Nanobody variants against an ABM domain-containing protein

The target was an ABM domain-containing protein from Sutterellaceae.

Target sequence: MADVVVLLEVTLLDGQKDGFLAKAEQIQFHLAHVPGFVRAERFQSVSEPNKVLSLSVWKDNESVKAFLTSQEHRKAQRESMEGVFSDYRITVASADRVFSPHEHH

Starting nanobody, numbered sequentially along the chain: QVKLEESGGGSVQAGGSLRLSCAASGHTSRNNAMGWFRQVPGKEREGVARIYLIFDAEWYADSVRDRFTISQDNAKNTVYLQMNSLKLEDTAIYYCTLNRFFLLFYSDDDIVWGQGTQVTVSS

Folding the sequences together gives this model.
Amino acid sequence: MADVVVLLEVTLLDGQKDGFLAKAEQIQFHLAHVPGFVRAERFQSVSEPNKVLSLSVWKDNESVKAFLTSQEHRKAQRESMEGVFSDYRITVASADRVFSPHEHH
Amino acid sequence: QVKLEESGGGSVQAGGSLRLSCAASGHTSRNNAMGWFRQVPGKEREGVARIYLIFDAEWYADSVRDRFTISQDNAKNTVYLQMNSLKLEDTAIYYCTLNRFFLLFYSDDDIVWGQGTQVTVSS
Repeated sequence: MADVVVLLEVTLLDGQKDGFLAKAEQIQFHLAHVPGFVRAERFQSVSEPNKVLSLSVWKDNESVKAFLTSQEHRKAQRESMEGVFSDYRITVASADRVFSPHEHH
Repeated sequence: QVKLEESGGGSVQAGGSLRLSCAASGHTSRNNAMGWFRQVPGKEREGVARIYLIFDAEWYADSVRDRFTISQDNAKNTVYLQMNSLKLEDTAIYYCTLNRFFLLFYSDDDIVWGQGTQVTVSS
């Protein structure tokens, strides 16, 4: 089965980027123990200083779904994202082909 | 500016089935979660089921797991709750909800509530 790639594009309100990135780093530390999580990384837009791309890679759709639904019991600890984003976009894709120079022998 | 229209409630004997519908109108997005809470008068609302639309990911409270099924019809901006094997304890007002979510971040911002639909289960 192909890996699932989730892209979250966020445009942050002024003064919110450092806090957003700090939270993303804390979440990434915990993701290492989530079944089916492969990797995640954040990227800064070159042309838009308040725009960040959060990329995550998952083994399959079922792993993403299980992660989402496992968060329901933690609702009481949720934080408001009001005033953090001015815009966002979520893209979910299947990776048809992957190549890396370091994977050959 | 999002509005929720609920339907499908009513009375049924224990062991019976009902199907609730909730249609969203106004500005909607595939990055929403929709679902139901229920409330018995004098008690706090409790979550029943939720669907994360873009992922088609379903969550159920333990008390309804395997008896209730949540589903979506994207073309109609509508979610359904199929309630089977109904028990006396399922008697409540059922509220459709809609809220935004982010995969790696939780948000309880701006939950939209329906007006509520009475479900009554009798023996």

All structures and binding effects described here came from computational models and were not measured.

1. Replacing Tyr52 with Glu and Tyr106 with His was expected to weaken the complex greatly. In CDR2, Tyr52 had packed against target Leu68 and hydrogen-bonded to Glu72; in CDR3, Tyr106 had rested on target Gln71. The variant had no reliable pose. Repulsion from target Glu72 was plausible, though neither replacement was tested alone. The starting design remained the running best.

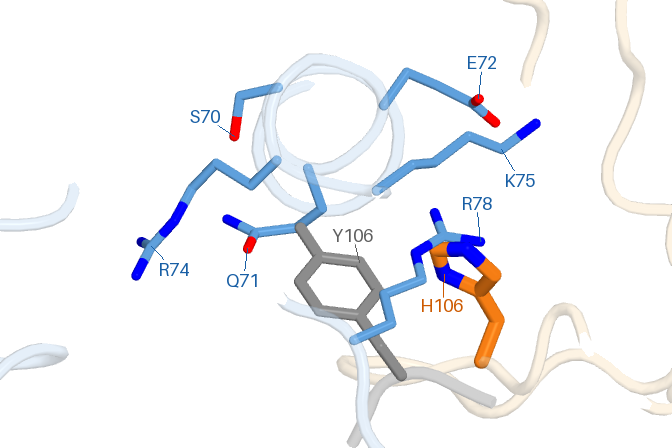
Tyr106 to His, overlaid on the earlier pose near target Gln71 and Arg78, with the old side chain gray, the new one orange and target residues blue. Only one of the repeated predictions is pictured each time, with dashes for its possible hydrogen bonds; a bond that most other predictions lack is treated as absent in the text.

2. The binder bearing Phe102 to Trp and Phe105 to Trp was predicted to engage the target about as tightly as the running best. Trp102 kept target Met81, Phe85 and Tyr88, while Trp105 kept Phe20 and Ile27 and reached Lys23. Both lost target Leu8. These CDR3 sites apparently accommodated larger rings without benefit, and the pair was not kept.

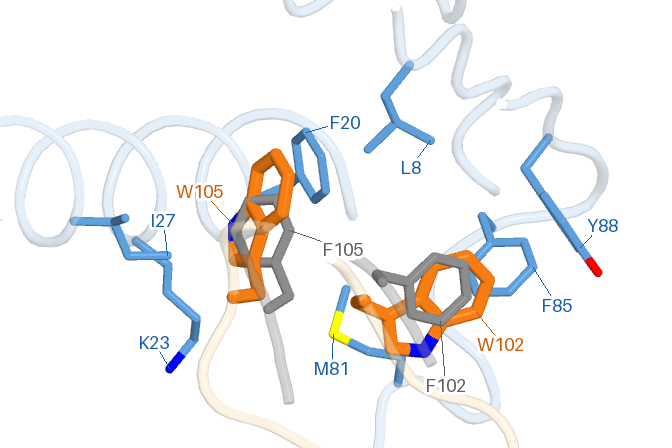
Phe102 to Trp and Phe105 to Trp, with target Phe20, Ile27, Met81 and Tyr88.

3. Relative to the running best, Phe55 to Asp with Tyr106 to Gln made the predicted interaction far weaker. No convincing pose emerged. Phe55, in CDR2, had covered target Val6, Val64, Leu68 and Val92, a greasy patch probably ill suited to a carboxylate. The effect of changing the contact with target Gln71 could not be separated out.

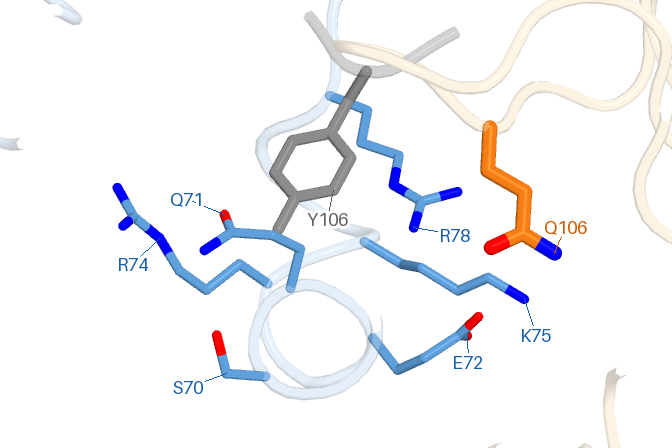
Tyr106 to Gln, overlaid on the earlier pose near target Gln71, Arg74 and Arg78.

4. Phe102 to Met gave a binder modelled to be about as tight as the running best. Methionine retained target Leu8, Met81, Phe85 and Tyr88 and added Phe20. A flexible hydrophobic chain could seemingly stand in for the ring, but it was not adopted.

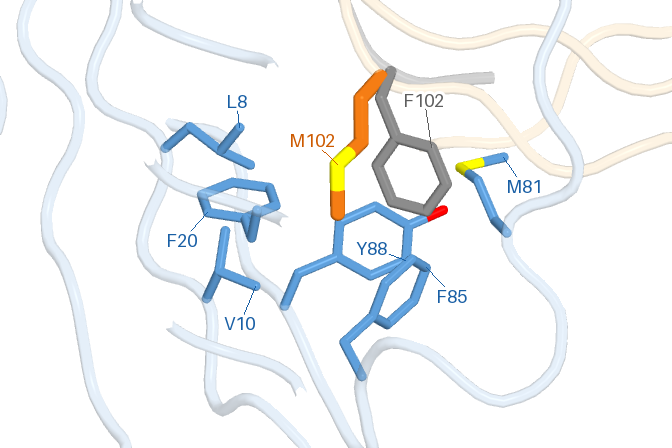
Phe102 to Met, with target Leu8, Phe20, Met81, Phe85 and Tyr88.

5. Phe55 to Leu together with Arg100 to Asn was expected to weaken the complex. Leu55 still met target Val64, Leu68 and Val92 but no longer reached Val6. Asn100 only grazed target Tyr88, on which the arginine had packed, and binder Asn31 lost its hydrogen bond to that tyrosine. Either shorter side chain could have been responsible.

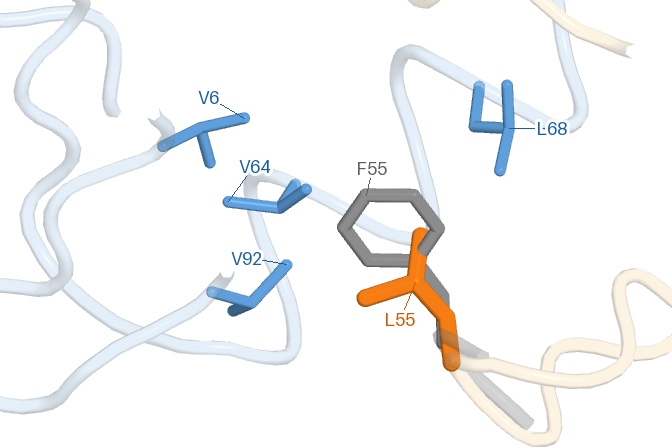
Phe55 to Leu, with target Val6, Val64, Leu68 and Val92.

6. The binder bearing Phe55 to Glu was predicted to hold the target far less tightly than the running best. It could not be placed with confidence. This lone replacement supported the suspicion raised by aspartate: a charge on the patch around target Val64 and Leu68 would probably shed water with no partner to compensate.

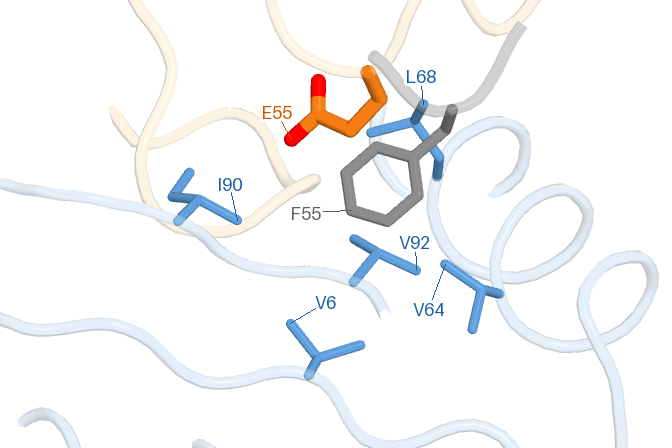
Phe55 to Glu, with target Val6, Val64, Leu68, Ile90 and Val92.

7. Ile54 to Asn with Ala57 to Gly made the computed interaction far weaker, leaving no dependable pose. Ile54 had only brushed target Ile90, and Ala57 had packed on target Lys65. Such modest contacts hardly explained the loss; the replacements may have disturbed the CDR2 loop that presented Phe55.

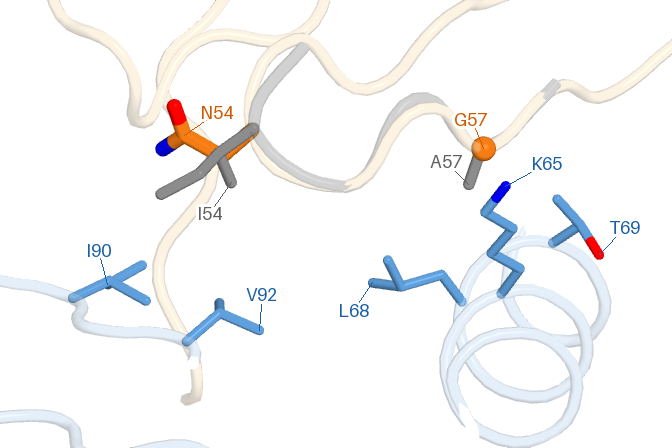
Ile54 to Asn and Ala57 to Gly, overlaid on the earlier pose near target Lys65 and Ile90.

8. Phe105 to Met and Tyr106 to Phe yielded predicted binding on a par with the running best. Met105 kept target Phe20 and Ala24 and gained Lys23, but gave up Leu8 and Ile27. Phe106 leaned on target Arg78 instead of Gln71. The contacts seemed to have been traded evenly, and the starting design stayed in place.

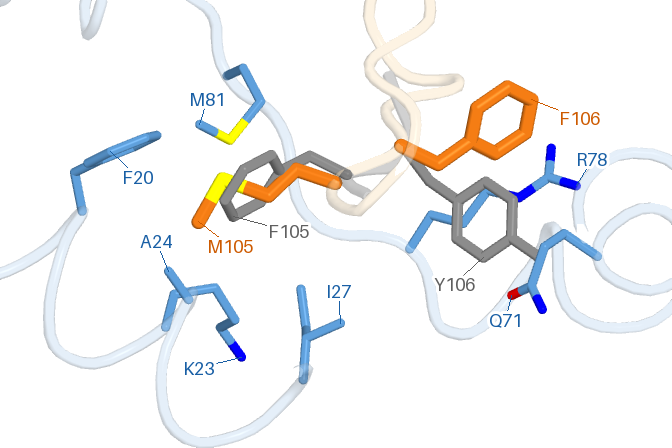
Phe105 to Met and Tyr106 to Phe, with target Phe20, Lys23, Gln71 and Arg78.

9. Ala57 to Asp with Phe105 to Tyr was expected to destabilize the complex severely. No trustworthy pose was found. Aspartate might have crowded the spot where alanine met target Lys65, despite the opposite charges, or the new hydroxyl might have suited the hydrophobic surface at target Phe20 and Ile27 poorly.

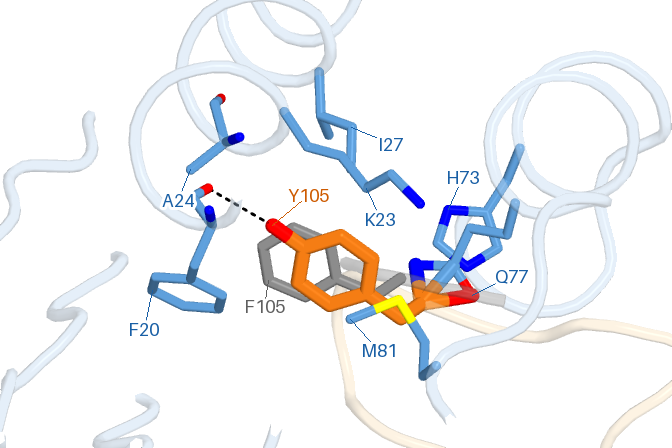
Phe105 to Tyr, with target Phe20, Lys23, Ile27 and Met81.

10. The binder bearing Asp56 to Tyr and Leu104 to Phe was predicted to engage the target more tightly than the running best. Leu104 had packed on target Leu31, and the ring extended this to Ile27 and Phe67, although neighboring binder Leu103 lost some packing. Residue 56 only skimmed target Lys65 before and after. Fuller hydrophobic packing at 104 was the likelier explanation, though it was not isolated. Both replacements were carried forward.

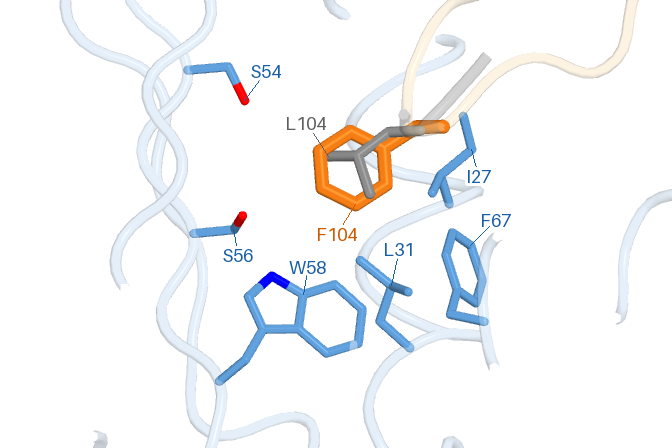
Leu104 to Phe, with target Ile27, Leu31, Trp58 and Phe67.

11. Relative to the new running best, Asn31 to Leu with Phe101 to Met made the modelled interaction weaker. In CDR1, leucine lay against target Tyr88 and Ile90 just as asparagine had. Met101 scarcely reached target Leu68, where the phenylalanine had packed, and binder Phe55 lost target Ile90. That thinner packing may have caused the decline, and the pair was dropped.

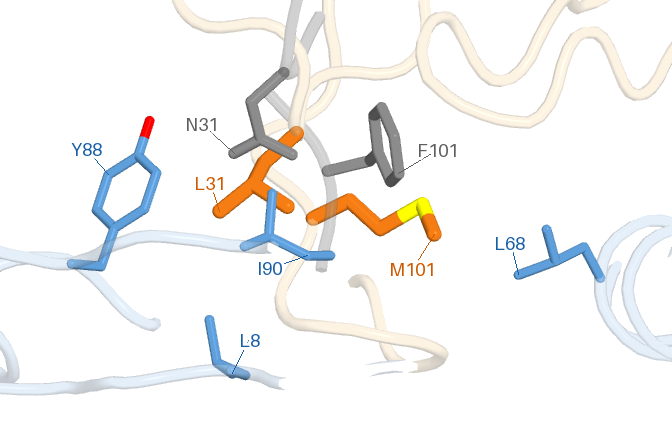
Asn31 to Leu and Phe101 to Met, with target Leu68, Tyr88 and Ile90.

12. Phe102 to Tyr and Tyr106 to Asn produced a tighter predicted binder than the running best. Tyr102 kept the same packing on target Met81, Phe85 and Tyr88. Tyr106, by now resting on target Arg78, gave way to an asparagine that packed on Gln71 and hydrogen-bonded to the backbone of Arg74, preserving the main-chain bond to Glu79. Binder Asp109 also gained a bond to the backbone of target Glu82. A small amide plausibly suited this polar loop, though the credit could not be divided. This variant became the running best.

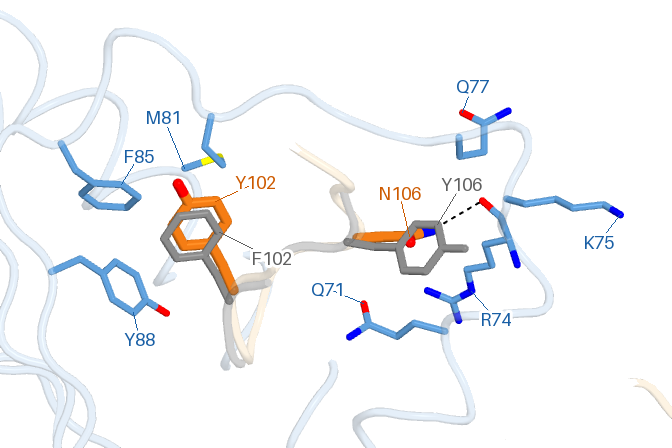
Phe102 to Tyr and Tyr106 to Asn, with target Gln71, Arg74, Met81 and Tyr88.

13. Asp109 to Thr with Ile111 to Gly was expected to loosen the complex. Asp109 had hydrogen-bonded to target Ser80 and the backbone of Met81 and Glu82. Threonine bonded instead to the backbone of target Arg78 and Glu79, and binder Asn106 lost its bond to Arg74. Residue 111 made no lasting contact in either form. The rearranged network was perhaps poorer, or glycine made CDR3 too flexible; neither replacement was kept.

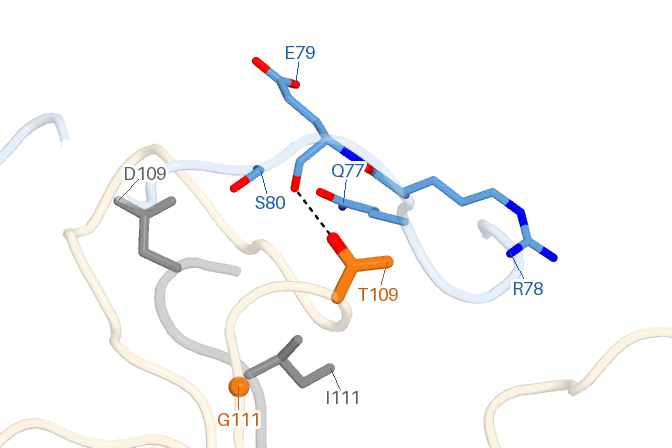
Asp109 to Thr and Ile111 to Gly, with the old binder overlaid on the new pose near target Gln77, Arg78, Glu79 and Ser80.

14. The binder bearing Leu103 to Phe was predicted to grip the target more tightly than the running best. The ring kept leucine's contacts with target Val6, Phe67 and Leu68 and added Leu8, Trp58 and Val64. A backbone hydrogen bond to target Tyr88 joined the one to Gln71. Phenylalanine apparently filled the hydrophobic pocket between helix and sheet more completely, and it was carried forward.

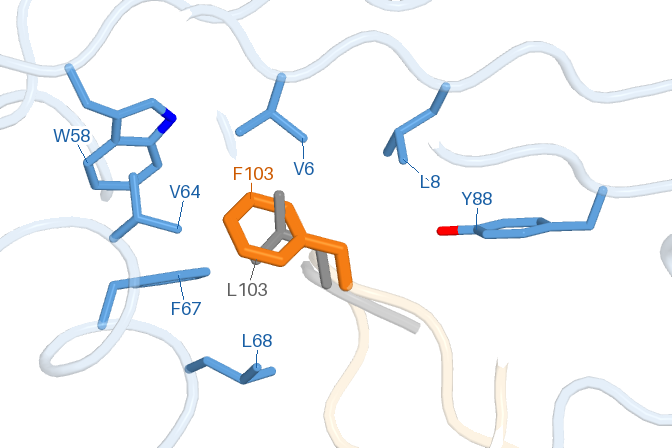
Leu103 to Phe, with target Val6, Leu8, Trp58, Val64, Phe67 and Leu68.

15. Relative to that running best, Tyr52 to Arg made the predicted interaction weaker. Arginine stayed on target Leu68 and turned the hydrogen bond with Glu72 into a salt bridge, but both it and binder Trp59 lost target Thr69. Binder Arg50 already paired with target Glu72, so another positive charge may have offered too little to make up for the ring.

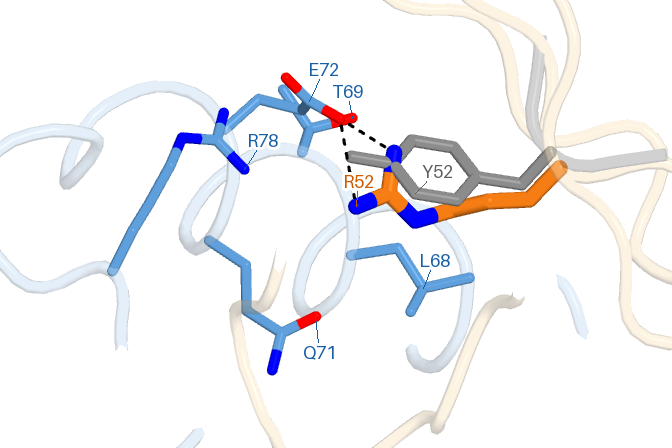
Tyr52 to Arg, with target Leu68, Thr69 and Glu72.

16. Tyr52 to Asn and Phe105 to Leu gave a much looser predicted binder than the running best. Asn52 hardly touched target Leu68 and lost Thr69 and the bond to Glu72. Leu105 retained target Lys23, Ile27 and Met81 but fell short of Phe20. Shrinking both aromatics probably left gaps at separate sites, and the pair was discarded.

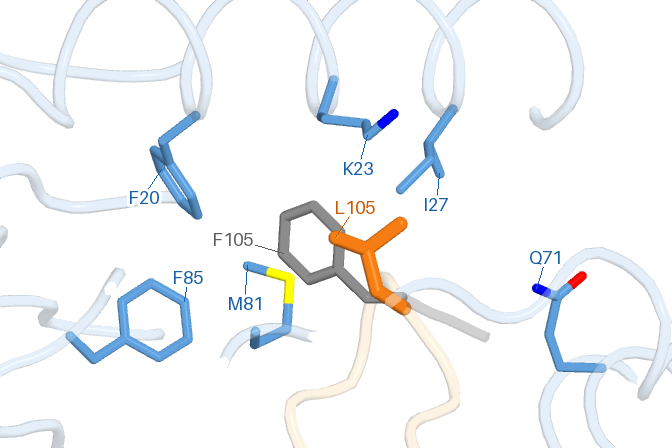
Phe105 to Leu, with target Phe20, Lys23, Ile27 and Met81.

17. Tyr102 to Phe with Asn106 to Asp was expected to weaken the complex. Phe102 packed on the same residues as tyrosine. Asn106 had bonded to target Gln71, Arg74, Arg78 and Glu79, whereas aspartate merely grazed the last two, and binder Asp108 lost its salt bridge to Arg78. Aspartate lacks the amide's hydrogen-bond donor, which may have mattered, although the reversion at 102 could also have contributed.

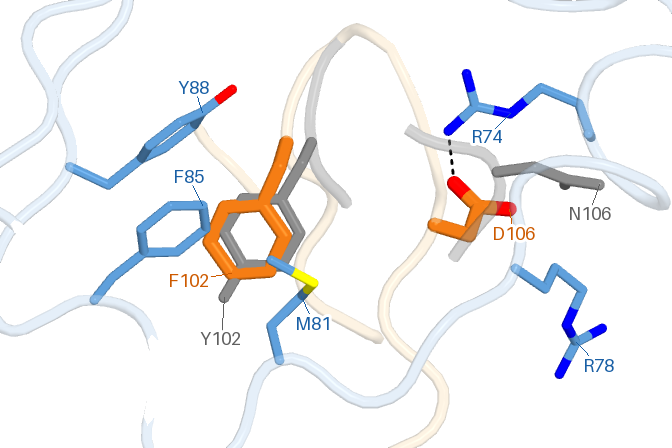
Tyr102 to Phe and Asn106 to Asp, with the old binder overlaid on the new pose near target Arg74, Arg78, Met81 and Tyr88.

18. The binder bearing Phe55 to Gly was predicted to engage the target less tightly than the running best. Packing on target Val6, Val64, Leu68, Ile90 and Val92 vanished, and new contacts from binder Tyr56 to target Asn61 did not appear to compensate. Leaving the patch empty seemed less damaging than charging it, though the acidic replacements had been made in the starting design.

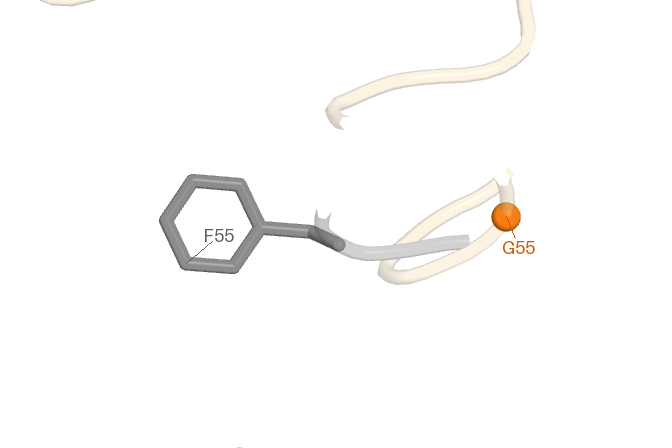
Phe55 to Gly, with the old binder overlaid on the new pose and no target residue near enough to be drawn.

The best design overall was variant 14, carrying Asp56 to Tyr, Phe102 to Tyr, Leu103 to Phe, Leu104 to Phe and Tyr106 to Asn. It had a confidently modelled interface and was predicted to bind far better than the starting nanobody.

Final sequence: QVKLEESGGGSVQAGGSLRLSCAASGHTSRNNAMGWFRQVPGKEREGVARIYLIFYAEWYADSVRDRFTISQDNAKNTVYLQMNSLKLEDTAIYYCTLNRFYFFFNSDDDIVWGQGTQVTVSS

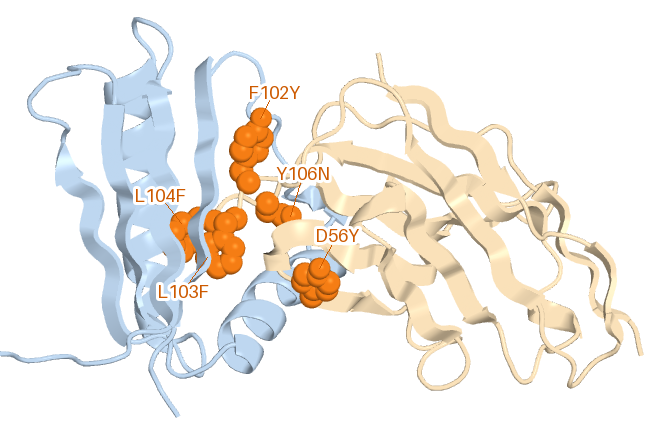
The whole final complex, with the target pale blue, the binder pale orange and the side chains that differ from the start as orange spheres.

The predictions favored aromatic side chains across the target's hydrophobic surface. The clearest cases were binder Phe55, over target Val6, Val64 and Leu68, and binder Phe103, in the pocket lined by Trp58 and Phe67. Phe104, against target Ile27 and Leu31, was favored as part of a pair. Binder positions 102 and 105 were more permissive, accepting tryptophan or methionine without gain.

At the polar margin, the predictions favored binder Tyr52 for combining packing with a hydrogen bond to target Glu72. Paired replacements also pointed to Asn106 and Asp109 against the target's loop from Arg74 to Glu82. The changes to avoid were a negative charge or a missing side chain at 55, arginine at 52 and, less certainly, aspartate at 106, smaller residues at 52 or 101, and disturbance of Ile54 or Ala57.